Target, a predicted DNA-binding protein of the MmcQ/YjbR family from an unclassified Fibrobacter (possibly one domain of it): MGRIRKEVSAITDKFISECFETQIFKRKSANDLIGYAEQKYGDKPEYLWERFPQFAAIRKHENKKWYCLLGTVEKSKVGLKGDEIIEVANFKIVPKELPGLLKKPGYLPAYHMNKKSWATVILDGTVPLTEIKKLLDKSYTLV

Starting design, a 63-residue minibinder: SKKKEWKKYYKKLKKLMKEYIKKTGDKDYKDEFNFELIFVKELTLKELKKFYEKVKKFIKELQ

Backbone model:
């Protein structure tokens, strides 16, 4: 199981090692989330795609499964008005909880993930950090 | 043409990943792979072939 995940990532991992020493994310919410994942789980963001350094995955150490996907994206790419660059995080969600979650400000249908089991959170302060931490913790238990 | 050959390998890669998911039951990888298709679409033919062959080799080693 973990060996094919490692090998599939090997092409992307080669690209990562050439890109990384910079802080990509500017928002306090994004950096606090990153710090929380490292403090609680010992997991750091991994920039798996050299040609797309605006995306990072936080993977559970034991199985290398993604429980958080961080990105910087144009608002128009996530169905919002404008060309402003925003920072987002994708989390795995219990599917039956998702419809209620998507009604809340700061939540969007998953960006390029399964929209029945993932959601996108805008990291602009609209969703409180305490709530974002709970989303991260729940996503961790689901993978 | 290189475009046709690219599409051929893209389809082969997707089929190979579906085979992996079916053999292992790794449903979480399905979601990760769907996201990674954004980046696979930007690969050159040479890069796509290399990636496909690497994945194919590792799936064979699981058996």

The site combined an aromatic patch, including target W49, F52, F55, W66 and H112, with basic residues such as target R51, K65 and K92. The starting binder met it mainly through the second of its three helices. Binder F35 and F39 lay against the aromatic patch, while binder D31, E32 and E36 hydrogen-bonded to target W118, W66 and W49, respectively. Salt bridges joined binder D28 to target K65 and K92, and binder E47 to target R51.

All structures and binding outcomes here were computed, and none was tested by experiment. Each trial changed the best binder so far, called the reference, and was compared with it.

## Trial 1: F58→Y

Binder F58, in helix 3, had no steady contact with the target. Changing it to tyrosine left predicted binding about the same, and the starting design remained the reference. The new ring packed against target E7, while binder E32 lost a hydrogen bond to target W66, so gain and loss may have cancelled.

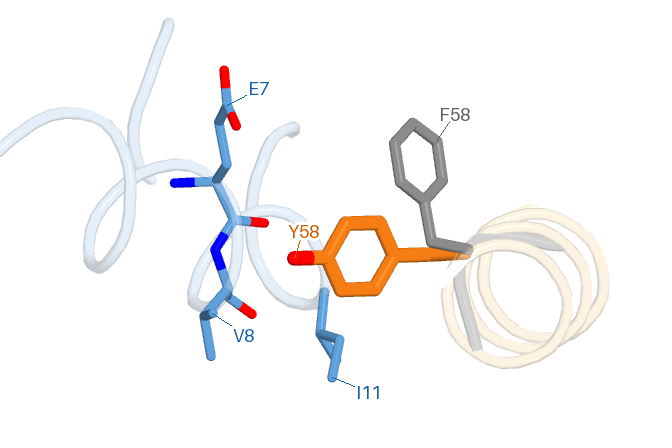
F58→Y near target E7, V8 and I11, with the old binder laid onto the new pose; the old side chain is gray, the new one orange and target residues blue. In every panel, a dashed line is a polar contact in that particular model; the text counts only contacts that most of the models share.

## Trial 2: E36→D

In helix 2, binder E36 hydrogen-bonded to target W49 and rested against both W49 and W66. With aspartate there, predicted affinity rose, and the variant became the reference.

The shorter side chain kept only the packing on target W49, and the pose shifted. Binder Y29 gained contacts with target N63 and K65, and binder D31 with target N114, although binder F35 left target W49 and Y111. The benefit may have come from this reseating of the helix.

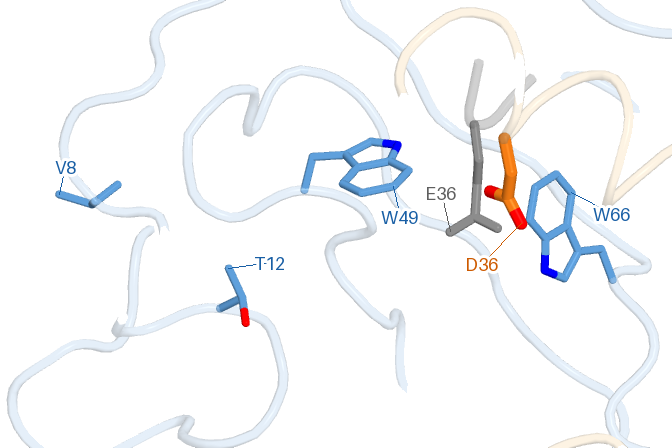
E36→D with target V8, T12, W49 and W66.

## Trial 3: K8→R and Y29→M

Binder K8, in helix 1, had no lasting target contact, whereas binder Y29, in helix 2, hydrogen-bonded to the backbone of target N63 and packed against target K65. Changing them to arginine and methionine was predicted to improve binding, and both changes were carried forward.

Neither new residue touched the target steadily. Binder F39 gained target H112, and binder E32 lost target K65. These contacts do not explain the improvement, and neither change was tested alone.

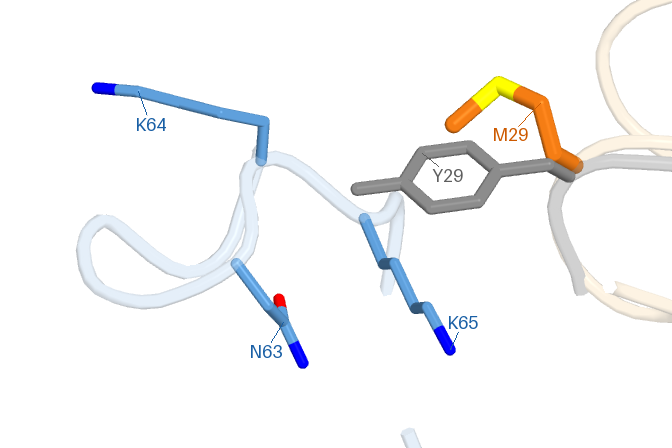
Y29→M beside target N63, K64 and K65.

## Trial 4: F35→R and E42→D

Binder F35, in mid-helix 2, was surrounded by target L48, F55, W66, L69, H112 and M113. Binder E42, at the helix's end, touched target F52 and hydrogen-bonded through its backbone to target R51. With arginine and aspartate in their places, predicted binding was far weaker, and the pair was discarded.

The variant could not be placed reliably on the target. Putting a charge into a largely hydrophobic pocket is the likelier cause, since burial strips it of water, but that change was not isolated.

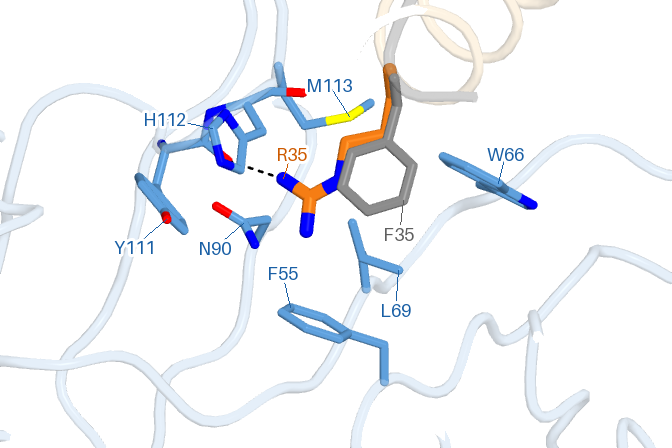
F35→R among target F55, W66, L69, N90, Y111, H112 and M113.

## Trial 5: L62→M

Near the end of helix 3, binder L62 lay against target K64. Predicted affinity fell with methionine, so leucine stayed. The new side chain only grazed target N63 and K64. Binder K54 also lost a salt bridge to target E46, and binder F58 its contact with target R59, suggesting that the more flexible methionine held this helix less firmly in place.

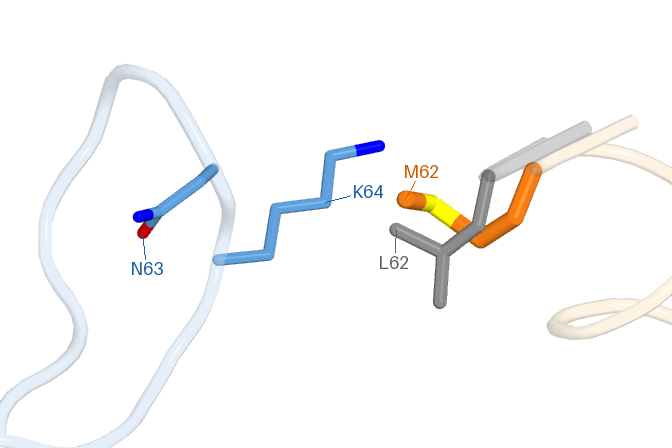
L62→M near target N63 and K64.

## Trial 6: F39→L

Binder F39, one turn beyond F35, contacted target W49, F55 and H112. Leucine gave stronger predicted binding and entered the reference.

It fitted against target W49, F52 and F55. Around it, binder F35 regained target W49, binder D36 hydrogen-bonded to that tryptophan, and binder L43 reached target R51. A few contacts went, including a salt bridge from binder E32 to target R59. A smaller hydrophobic side chain probably let its neighbors settle better around target W49.

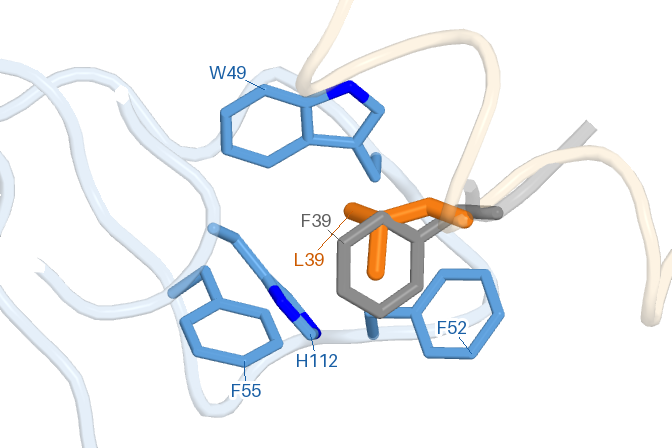
F39→L with target W49, F52, F55 and H112.

## Trial 7: D28→A and K54→Y

Binder D28, early in helix 2, formed salt bridges with target K65 and K92, and binder K54, in helix 3, hydrogen-bonded to the backbone of target L48. When they became alanine and tyrosine, predicted affinity fell sharply, and neither was kept.

Alanine still touched target K65 but could form neither salt bridge. In a shifted pose, the tyrosine met target R3 and E7, and helix 3 lost contacts with target E50 and K64. The missing charge, the bulky ring or both could be responsible.

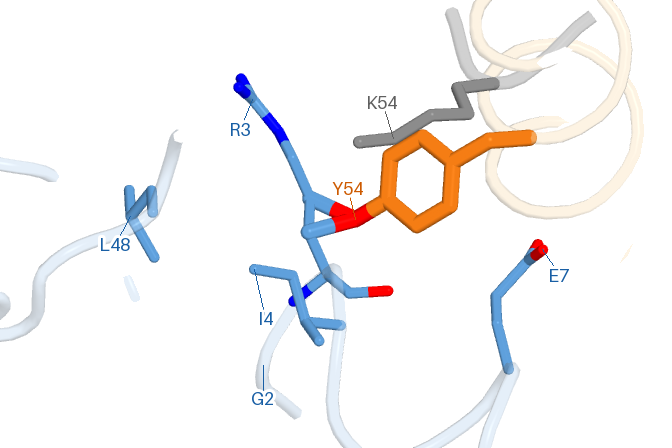
K54→Y with target G2, R3, I4, E7 and L48.

## Trial 8: W6→Q

Binder W6, in helix 1, made no consistent contact with the target. Glutamine there was predicted to impair binding and was dropped. It found no target partner either, yet binder F58 and L62 both lost their packing on target K64. The tryptophan may have supported the binder's own fold and so positioned helix 3 indirectly.

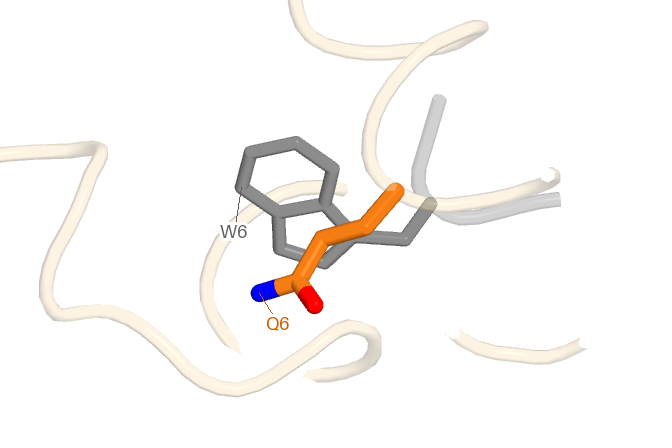
W6→Q, with no target residue close enough to draw.

## Trial 9: L39→I and E42→D

Binder L39 sat against target W49, F52 and F55, and binder E42 contacted target R51 and F52. Changing them to isoleucine and aspartate weakened predicted binding, so the reference stood.

Both new residues kept those partners, but three contacts gained in trial 6 disappeared: those of binder F35 and D36 with target W49, and of binder L43 with target R51. Isoleucine branches closer to the backbone and may have disturbed this packing, though the aspartate cannot be excluded.

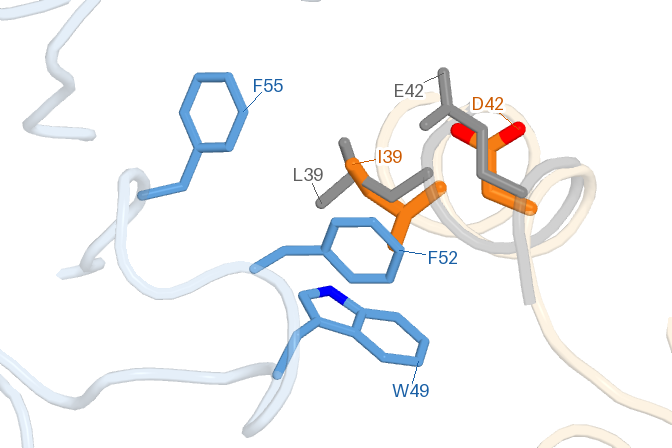
L39→I and E42→D with target W49, F52 and F55.

## Trial 10: D26→Q

From the loop before helix 2, binder D26 formed a salt bridge with target K65. The change to glutamine was predicted to impair binding severely and was rejected. No dependable pose emerged. Losing the charge pair is a plausible cause, and aspartate may also have shaped the turn into the helix.

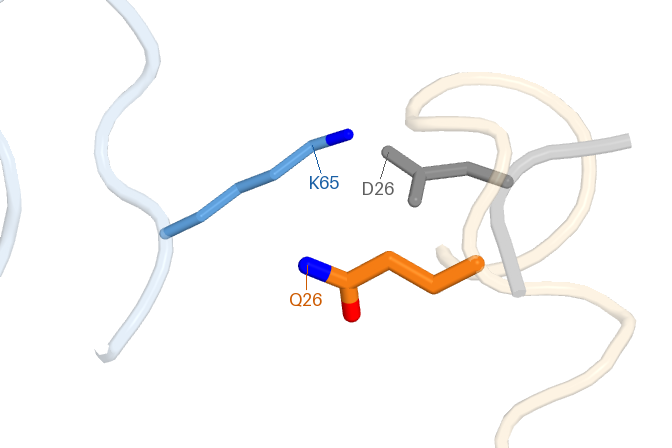
D26→Q near target K65, with the variant laid onto the earlier design's pose.

## Trial 11: L43→F

Binder L43, in the loop after helix 2, leaned on target R51 and F52. Predicted affinity held about level with phenylalanine, and leucine was retained. The ring touched the same two residues, so its extra bulk apparently found nothing more to engage.

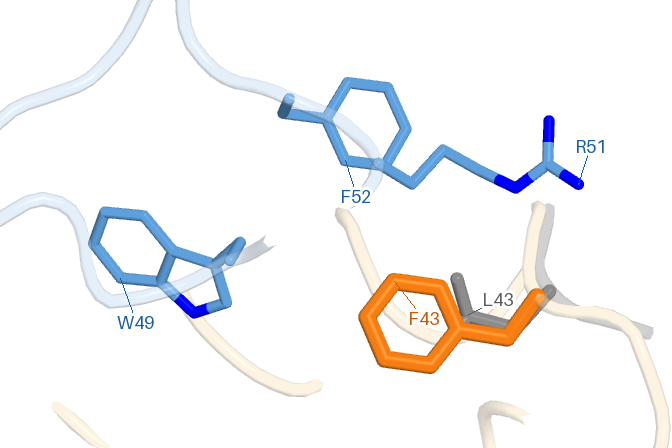
L43→F beside target W49, R51 and F52.

## Trial 12: D28→Q and D36→Y

Binder D28 paired with target K65 and K92, while binder D36 hydrogen-bonded to target W49. With glutamine and tyrosine at these helix 2 positions, predicted binding was much weaker, and both aspartates stayed.

The glutamine hydrogen-bonded to target K92 and the backbone of target W66, and touched target K65 and V143. The tyrosine packed against target L48, W49 and W66 and hydrogen-bonded to target R59. These additions may not have repaid the two lost salt bridges, or the tyrosine may have crowded binder F35, which lost target W49.

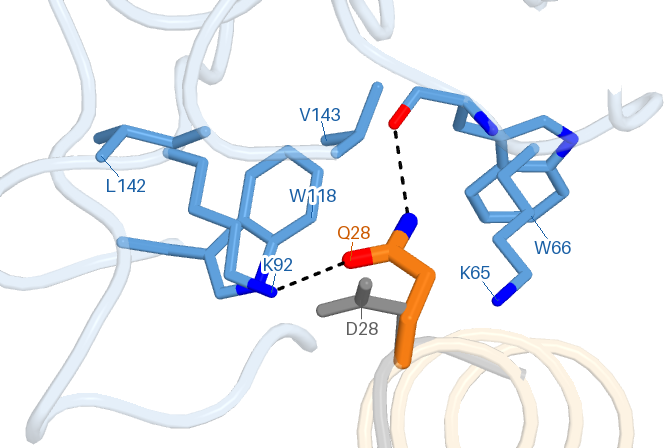
D28→Q with target K65, W66, K92, W118, L142 and V143.

## Trial 13: E32→P

Binder E32, within helix 2, packed against target W66 and hydrogen-bonded to both its backbone and its side chain. Predicted affinity fell steeply with proline, which was not kept. The complex was too uncertain to read contacts from. Proline lacks both the carboxylate and a backbone NH, so it probably removed those bonds and distorted the main binding helix.

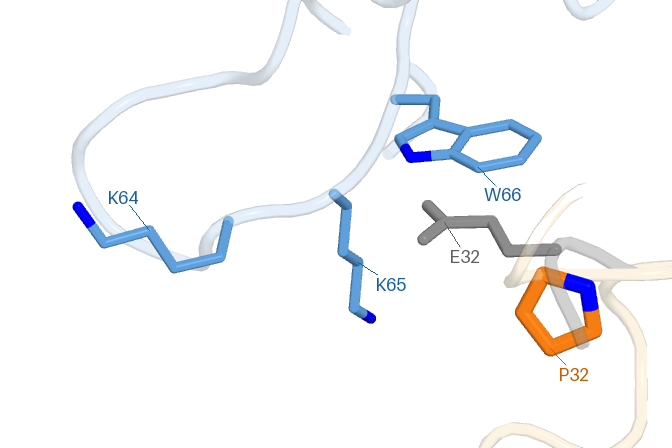
E32→P near target K64, K65 and W66, with the variant laid onto the earlier design's pose.

## Trial 14: E19→R

Binder E19, in helix 1, had no regular partner on the target. Reversing its charge with arginine made little difference to predicted binding, and the reference was unchanged. The arginine also stayed clear of the target, which likely explains the tolerance.

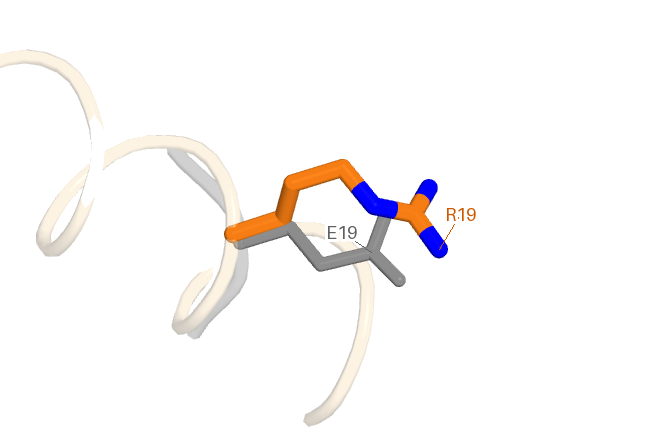
E19→R, with no target residue near enough to show.

## Trial 15: I21→V

Also in helix 1, binder I21 lay outside the interface. Predicted binding was similar with valine, and the change was not adopted. Valine made no steady target contact either, and the fold seemingly absorbed the loss of one carbon.

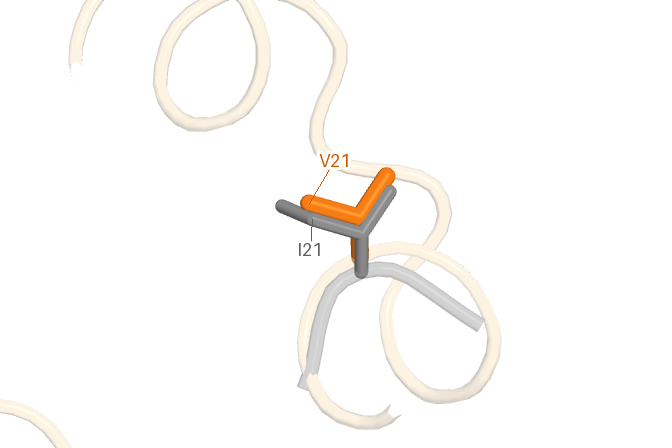
I21→V, with no target residue within drawing range.

## Trial 16: I38→F

Binder I38, in helix 2, rested on target H112. Phenylalanine left predicted affinity essentially where it was, so isoleucine remained. The ring reached target Y111 as well as H112, and binder F35 also gained target Y111. The added contacts may have been too peripheral to matter.

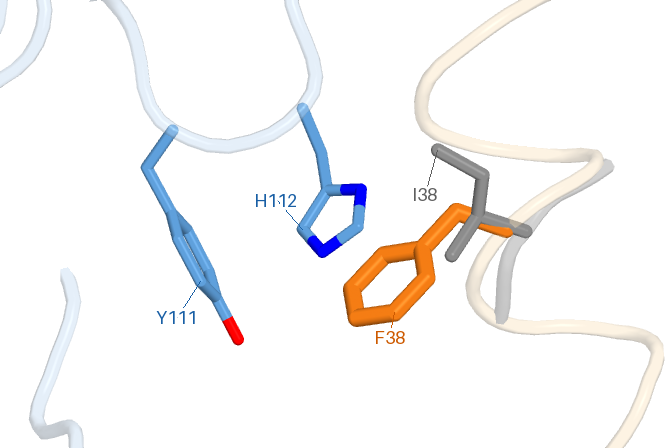
I38→F beside target Y111 and H112.

## Trial 17: E32→D

Binder E32, with its hydrogen bonds to the backbone and side chain of target W66, was this time shortened to aspartate. Predicted binding barely moved, and the reference kept glutamate. Aspartate preserved the packing and the bond to the target backbone, suggesting that the bond to the tryptophan side chain was dispensable.

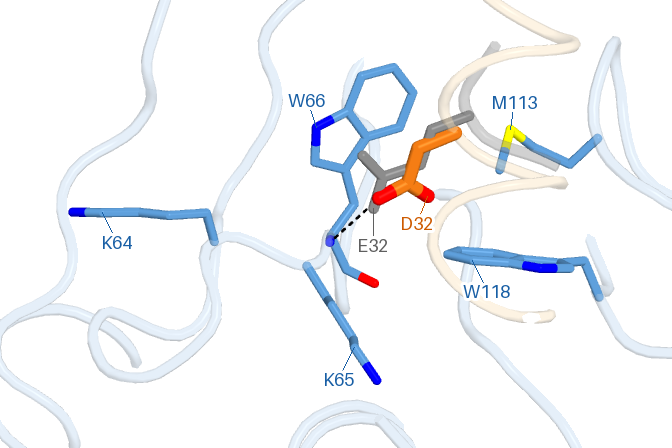
E32→D with target K64, K65, W66, M113 and W118.

## Trial 18: E42→Y

Binder E42 touched target F52 and used its own backbone to hydrogen-bond to target R51. Tyrosine was predicted neither to improve nor to impair binding appreciably, and was not carried forward. It kept the contact with target F52, but the hydrogen bond went, and binder L43 lost target F52. The larger ring may have made up for these losses.

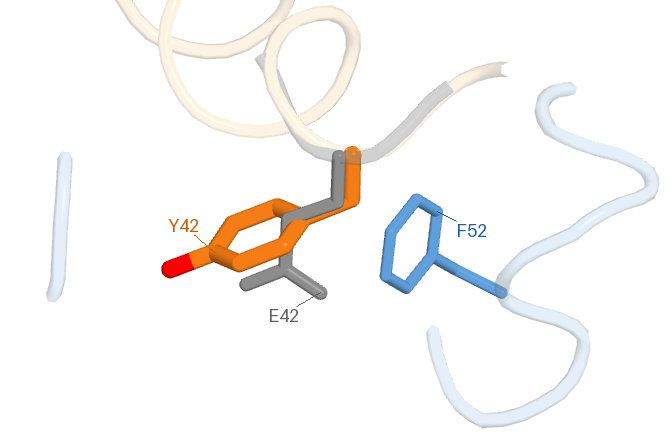
E42→Y beside target F52.

## The final design and what the target wants

The best design overall was the reference set in trial 6: SKKKEWKRYYKKLKKLMKEYIKKTGDKDMKDEFNFDLILVKELTLKELKKFYEKVKKFIKELQ

It carried K8→R, Y29→M, E36→D and F39→L, and its predicted binding was far stronger than that of the start, with a confidently modelled interface.

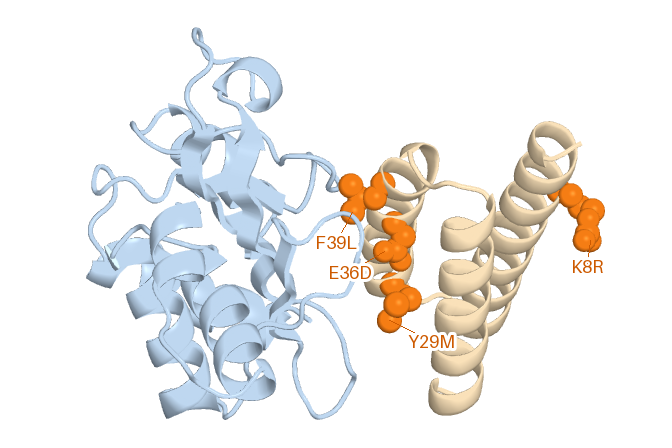
The final complex, with the target pale blue, the binder pale orange and side chains that differ from the start as orange spheres.

The predictions favored an unbroken helix 2 presenting hydrophobic side chains to the target's aromatic patch. Binder F35 filled the pocket formed by target W49, F55, W66, L69, H112 and M113. At binder position 39, leucine did better than phenylalanine, and better than isoleucine paired with E42→D.

Around that core, they favored acidic binder residues: D26 and D28 facing target K65, with D28 also reaching target K92; glutamate or aspartate at 32 for the backbone of target W66; and the short aspartate at 36 beside target W49. Binder L62, against target K64, and binder W6, away from the interface, were also worth keeping.

Binder positions 19, 21, 38, 42, 43 and 58 tolerated the single changes tried, but adding aromatic bulk brought no predicted gain. The changes to avoid were proline within helix 2, removal of the charge at 26 and, on the evidence of paired changes only, removal of the charge at 28 or a charged side chain at 35.